Tuning a minibinder against a DUF4259 protein

The target is a DUF4259 domain-containing protein from Actinomycetes, or possibly one domain of it: MGTWGIGHFDNDEAADSANELDDLPAGERGALIRTTLEAAAGNSGYLEAPEGMLAVAVAALVASQVPGGDPVDESYGPEEPIPVLPTELRALAVRAIDRALAEKSELDELWEEPDRPSWLAELDRLREVPATA

The starting design is a minibinder of 92 residues: QRPRPLLPKAAMKLLRAAFRELFDDGVASLRLEGRLPDGAPVTVTARDGRITLRLGDIVLTTKPRFEGDTARPLFVDERTGRVLAKFIYRRR

Structure prediction before any mutation:
């Protein structure tokens, strides 16, 4: 499992999920996004990095639909459009991001100096979008 | 401006496969070949703990070192000595 940047799709898990979303019928993409967020947000044990990475990636898709949110970078993100997502996913995305930044998160443990401050700033920026919606 | 990926998708696909074969599957050496969308060749070779990515005229090398199950290799341009890509890999 590899990662090559601080972007939310700059890792193996997110890039593979972007391909999976593209291969799904458009109407099924929202359910996969919801399930991914729920798996992370509801994990009271040890959150393994794949689950954290997927949650952050799909949270970025949710945030991209919030007014004022940034589009997802198309280099490794989905190429097919994501249908309008239910607005309740915004709060779920915030919970999932908070879980990825909490204790017992392998993703949080992977990011060390010198890149950790930049990575944290990217996640804080991401979180702010759905949190204030 | 948002950071852009430093390597094209085709190169990253080969690197991902190479790291899995070397560090998850325990392969001692390998050569993987691919092409960019414009047809230019991309290769990843690994021997003696050194991984080399050839991307057109650019040659990047790294010698990953694991601390526990995690390596943070830096891919260094052979001609300039500059780090052009960073990777974090967690083996299983």
């Amino acid at each position: 499992m590899g990662t090559w940047g601080i972007g939310h799709f700059d890792n193996d898990e997110a890039a593979d999920s972007a391909n999976e979303l593209d291969d799904l019928p458009a109407g099924e993409r929202g359910a996969l996004i919801r399930t991914t967020l729920e798996a992370a947000a509801g994990n009271s044990g040890y959150l393994e990095a794949p689950e954290g990475m997927l949650a952050v990636a799909v949270a970025a898709l949710v945030a991209s639909q919030v007014p004022g949110g940034d589009p997802v970078d198309e280099s490794y993100g989905p190429e097919e459009p994501i249908p309008v997502l239910p607005t309740e996913l915004r709060a779920l995305a915030v919970r999932a991001i908070d879980r990825a930044l909490a204790e017992k998160s392998e993703l949080d443990e992977l990011w060390e100096e010198p890149d950790r401050p930049s990575w944290l700033a990217e996640l804080d920026r991401l979180r702010e979008v759905p949190a204030t919606a | 401006q948002r950071p852009r990926p430093l390597l094209p998708k085709a190169a990253m696909k080969l690197l991902r496969a190479a790291f899995r074969e070397l560090f998850d599957d325990g392969v001692a050496s390998l050569r993987l070949e691919g092409r960019l969308p414009d047809g230019a060749p991309v290769t990843v070779t690994a021997r003696d703990g050194r991984i080399t990515l050839r991307l057109g005229d650019i040659v990047l090398t790294t010698k990953p070192r694991f601390e526990g199950d995690t390596a943070r290799p830096l891919f260094v341009d052979e001609r300039t000595g500059r780090v052009l890509a960073k990777f974090i890999y967690r083996r299983r």

The site centers on the target's N-terminus. Binder strand 6 runs alongside target M1 to T3, with backbone hydrogen bonds from binder I88 to T3 and from binder R90 to M1. Binder helix 1 lies against the target's aromatic W4 and Y76. Around these sit salt bridges, from binder R16 to target D12 and D16, R72 to E112, K86 to D115, R90 to E106 and R92 to E13.

All the structures and binding effects described here are predictions from a model, and none should be taken as an experimental result. Each design makes one swap in the baseline, meaning the best design so far, and is ranked against it.

The first design, I88V in strand 6, ranks lower than the starting baseline. Besides pairing its backbone with target T3, the isoleucine rests its side chain against target W111. Valine keeps the branched shape that suits a strand but is a methyl group shorter, so it may leave that contact underfilled. The model cannot place this variant reliably, so the explanation remains a guess.

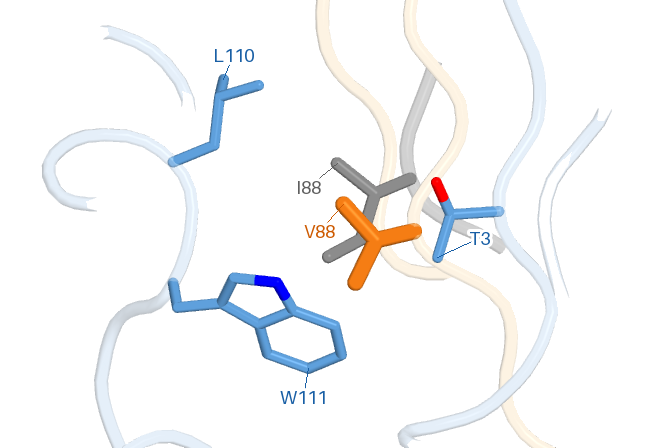
The I88V swap near target T3, L110 and W111, with the old side chain in gray, the new one in orange and target residues in blue, as in all the close-ups. The close-ups each come from a single predicted structure, whose polar contacts are dashed; the text follows the consensus of the predictions, so the two can differ.

P5Q, in the binder's N-terminal loop, leaves the ranking about where it was. The proline lies against target Y76, and the glutamine hydrogen-bonds to that tyrosine instead. Elsewhere, binder K86 settles closer against target D115, while binder Y89 loses its hydrogen bond to the backbone of target M1. The new polar contact brings no evident net gain.

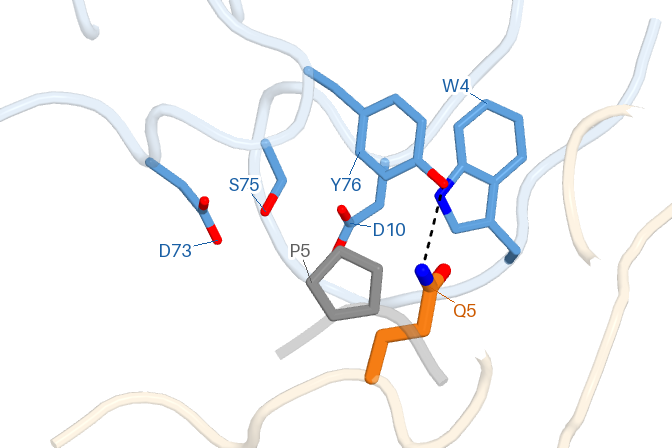
Binder P5Q with target W4, D10, D73, S75 and Y76.

With I88Y, the design ranks lower. A tyrosine is much longer and flatter than the isoleucine that meets target W111, and there may be no room for its ring while the backbone stays paired with target T3. No trustworthy pose emerges to confirm that crowding.

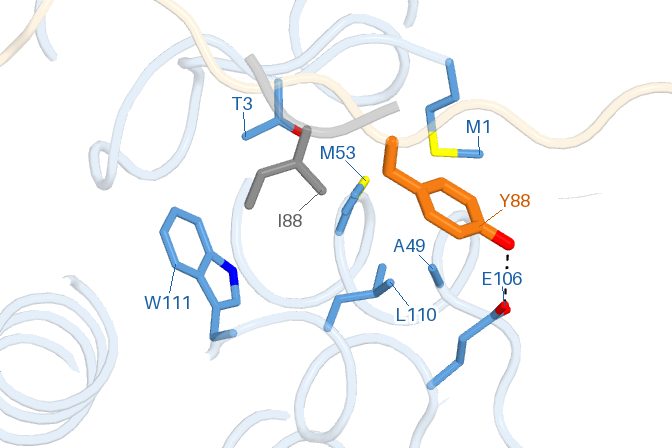
Binder I88Y among target M1, T3, A49, M53, E106, L110 and W111.

I88Q also ranks lower, again with an uncertain pose. Glutamine brings a flexible, polar side chain to a spot where a hydrocarbon met target W111, and an amide is costly to bury without hydrogen-bond partners. Smaller, larger and more polar residues have now all fallen short, which suggests a close nonpolar fit at position 88.

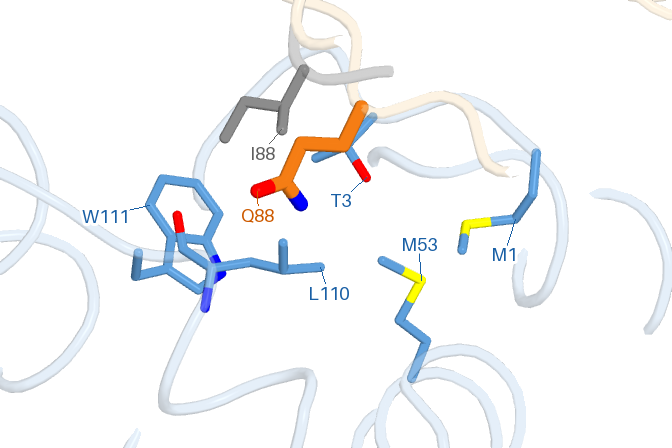
Binder I88Q with target M1, T3, M53, L110 and W111.

One residue along the strand, Y89F gives a design that ranks lower. The tyrosine covers target M1 and G2 and hydrogen-bonds to the M1 backbone, and phenylalanine lacks only its hydroxyl. It is tempting to blame the hydrogen bond, but the P5Q design loses that bond at no apparent cost. With no dependable model of this complex, the cause stays open.

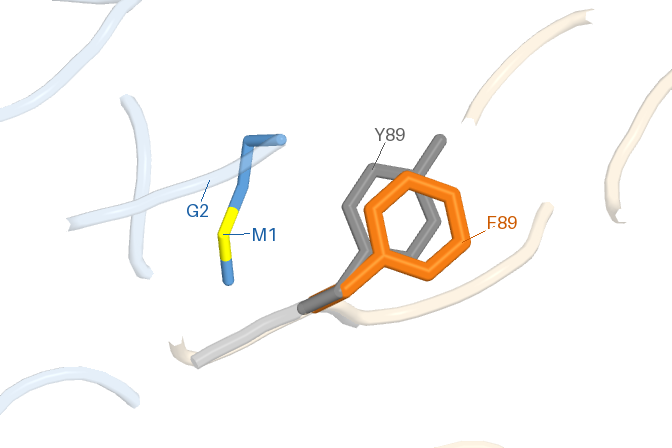
Binder Y89F beside target M1 and G2.

Back in the N-terminal loop, P5Y ranks about level with the baseline. The new tyrosine makes no consistent contact with the target, so the proline's contact with target Y76 goes unreplaced. Taken with the glutamine result, this suggests that position 5 contributes little.

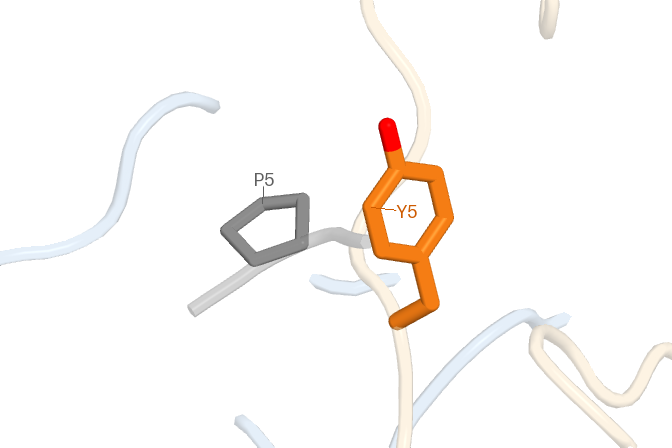
Binder P5Y, with the old binder laid onto the new pose and no target residue close enough to draw.

The K9R swap in helix 1 ranks lower. The lysine lies along target S75 and Y76 and hydrogen-bonds to the S75 backbone. Arginine keeps the positive charge, but its longer reach and broad, flat tip may not suit that arrangement. This is inference only, since the variant's placement is too doubtful to read contacts from.

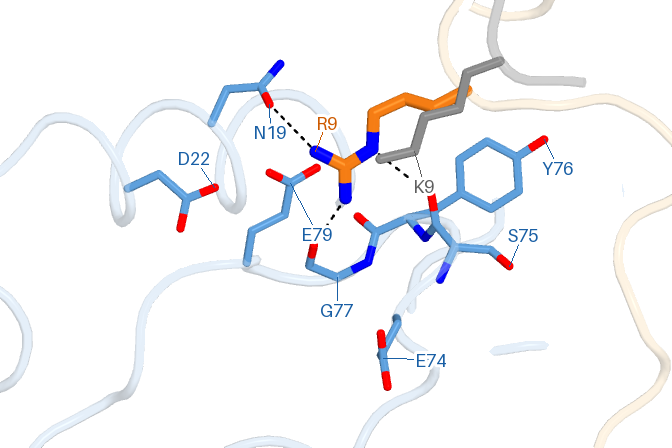
Binder K9R with target N19, D22, E74, S75, Y76, G77 and E79.

The same substitution in strand 6, K86R, makes no real difference to the ranking. The lysine's salt bridge to target D115 gives way to glancing contacts with target T3, W4, P114 and D115. Binder P3 also comes away from target I6, and binder Y89 loses its hydrogen bond to target M1. These interactions appear dispensable in this design.

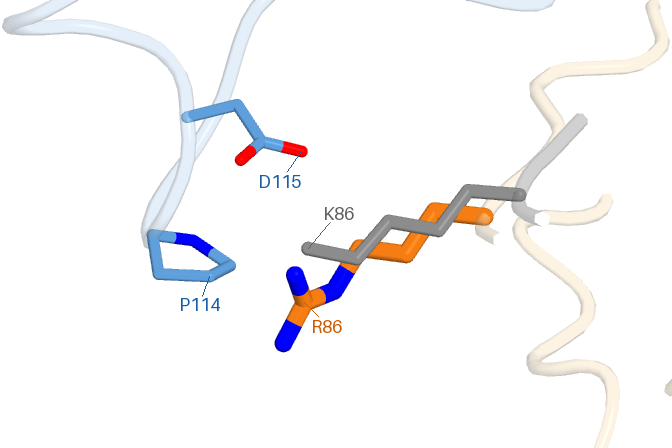
Binder K86R next to target P114 and D115.

At the binder's C-terminus, R92V ranks lower. The arginine forms a salt bridge with target E13, which valine cannot do, and removing a positive charge could lessen the attraction to this acidic protein more generally. The model gives no firm pose, so the local and general effects cannot be separated.

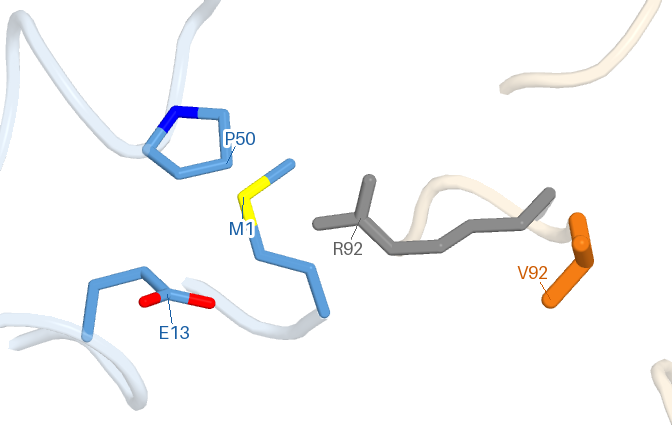
Binder R92V with target M1, E13 and P50.

P8G, just before helix 1, ranks much the same as the baseline. Proline and glycine both merely graze target Y76. They are opposites in backbone flexibility, so the interface seems to depend little on either the ring or its stiffness here.

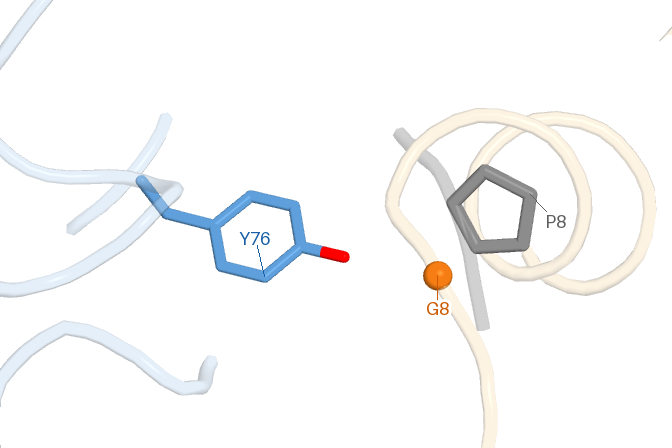
Binder P8G near target Y76.

The design carrying M12I ranks far higher and becomes the baseline. This helix 1 position touches target W4 and Y76 both before and after the swap, so the list of partners does not explain the gain. One plausible reading is that isoleucine, compact and with fewer rotatable bonds than methionine, fits the two aromatic rings more snugly and gives up less freedom in doing so.

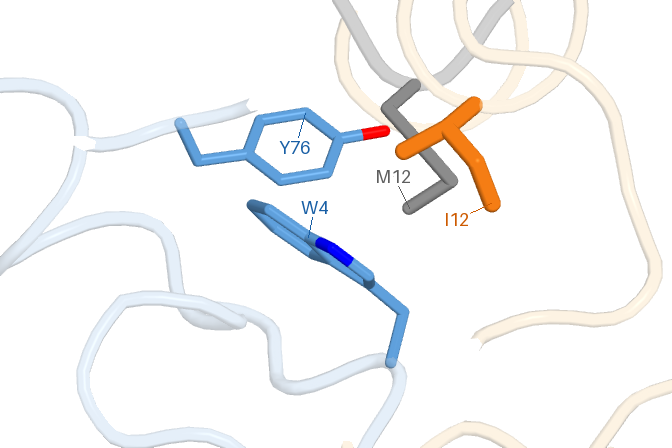
Binder M12I with target W4 and Y76.

On this new baseline, I88L ranks far lower. The backbone hydrogen bond to target T3 survives, but the side chain now meets target L110 in place of W111. Leucine has the same atoms as isoleucine and branches one carbon farther out, so being nonpolar and the right size is evidently not enough. Together with valine, tyrosine and glutamine, it points to a need for isoleucine's particular shape and reach.

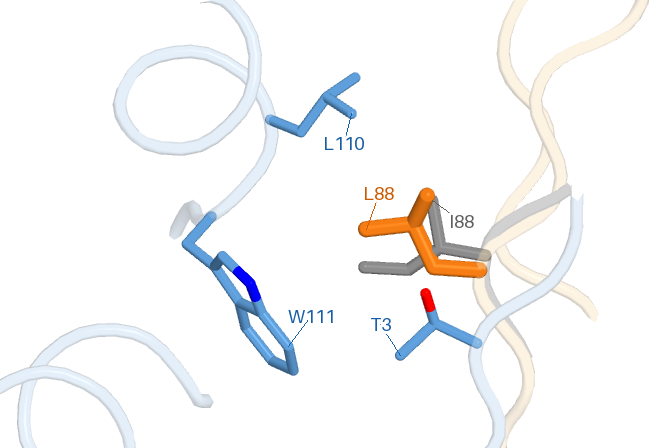
Binder I88L with target T3, L110 and W111.

F87W, next door in strand 6, ranks higher and is carried forward along with M12I. In the baseline the phenylalanine leans on target W4. Tryptophan keeps that contact and extends to target T3, and its broader ring probably covers more of this stretch of the target.

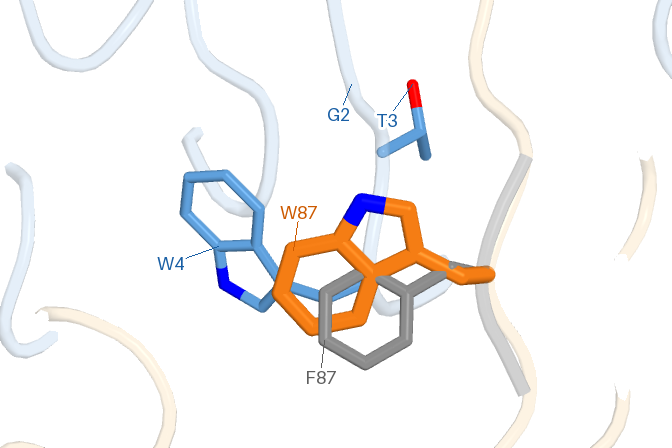
Binder F87W with target G2, T3 and W4.

With Y89K the ranking holds roughly steady, and the tyrosine stays. Lysine only brushes target M1, giving up the hydrogen bond and the close contact with M1 and G2. Meanwhile binder R90 moves against target M1, and binder W87 loses touch with target T3. So neither ring nor hydroxyl is essential on this baseline. The added positive charge may compensate, or the improved interface may be more forgiving, but the contacts do not settle why lysine is tolerated when phenylalanine earlier was not.

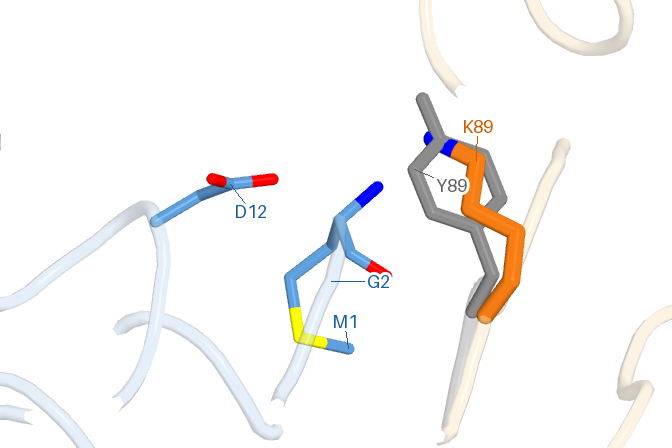
Binder Y89K with target M1, G2 and D12.

Trimming helix 1 with R16A sends the design far lower in the ranking. The arginine lies against target W4 and D12 and forms salt bridges with D12 and D16, whereas alanine scarcely reaches W4 and D12. The shifts in binder R90 and W87 seen with Y89K recur here, and since they came with no penalty there, the loss most likely lies with the arginine itself. Its long side chain can cover an aromatic surface and pair with acidic residues at once.

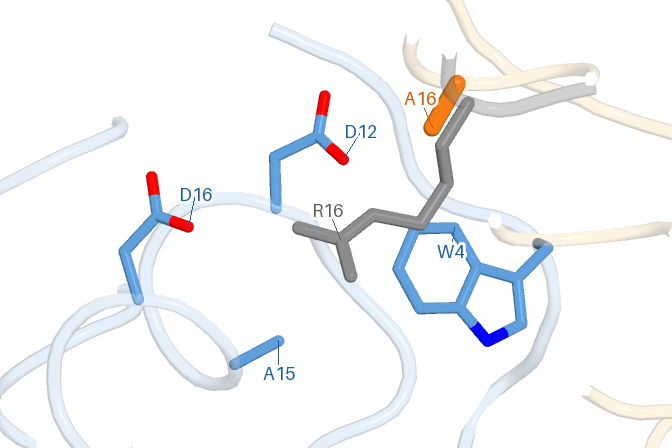
Binder R16A with target W4, D12, A15 and D16.

R2W, near the tip of the N-terminal loop, ranks far higher and is kept. The arginine makes only passing contact with target G7, H8, D73 and E122. The tryptophan sits in a different place, against target W4, G5, I6, W111 and D115. It hydrogen-bonds to the W4 backbone, and its own backbone bonds to D115. Binder L6 also comes to rest on target W4, while binder W87 lets go of T3. A large ring with a hydrogen-bond donor suits this mix of nonpolar surface and exposed backbone, and it seems to turn a loosely held tail into an anchor.

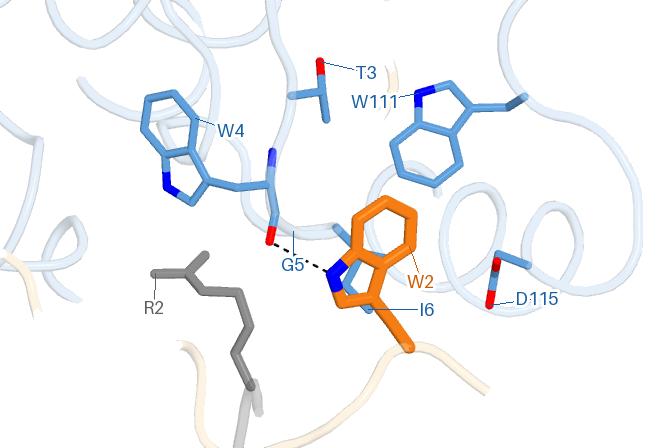
Binder R2W with target T3, W4, G5, I6, W111 and D115, the old binder laid onto the new pose.

That design, combining R2W, M12I and F87W, is the best overall. It ranks far higher than the start, and its interface is modelled with confidence.

Its sequence is: QWPRPLLPKAAIKLLRAAFRELFDDGVASLRLEGRLPDGAPVTVTARDGRITLRLGDIVLTTKPRFEGDTARPLFVDERTGRVLAKWIYRRR

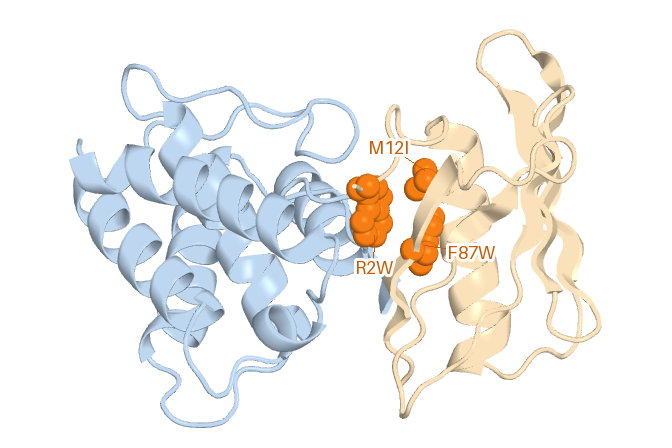
The whole final complex, with the target in pale blue, the binder in pale orange and the side chains that differ from the start as orange spheres.

Against this target, the predictions favor a binder that surrounds target W4, as binder W2, L6, I12, R16 and W87 do, while pairing a strand with target M1 to T3. They favor tryptophan at binder position 2 to reach from target W4 to W111 and D115, isoleucine at 12 against W4 and Y76, and tryptophan over phenylalanine at 87. Position 88 is the most exacting of those explored, preferring isoleucine against target W111 to anything else tried, even valine or leucine.

Among the charged positions, the predictions favor arginine at binder 16 for target D12 and D16, and lysine at 9 for the S75 backbone. Binder R72 and R90 keep their salt bridges to target E112 and E106, though neither was varied. Positions 5, 8 and 86 look tolerant, and 89 accepts lysine. The changes to avoid are shortening R16, reshaping I88 and, with less structural evidence, K9R, Y89F and R92V, the last even though its original salt bridge is absent from the final model.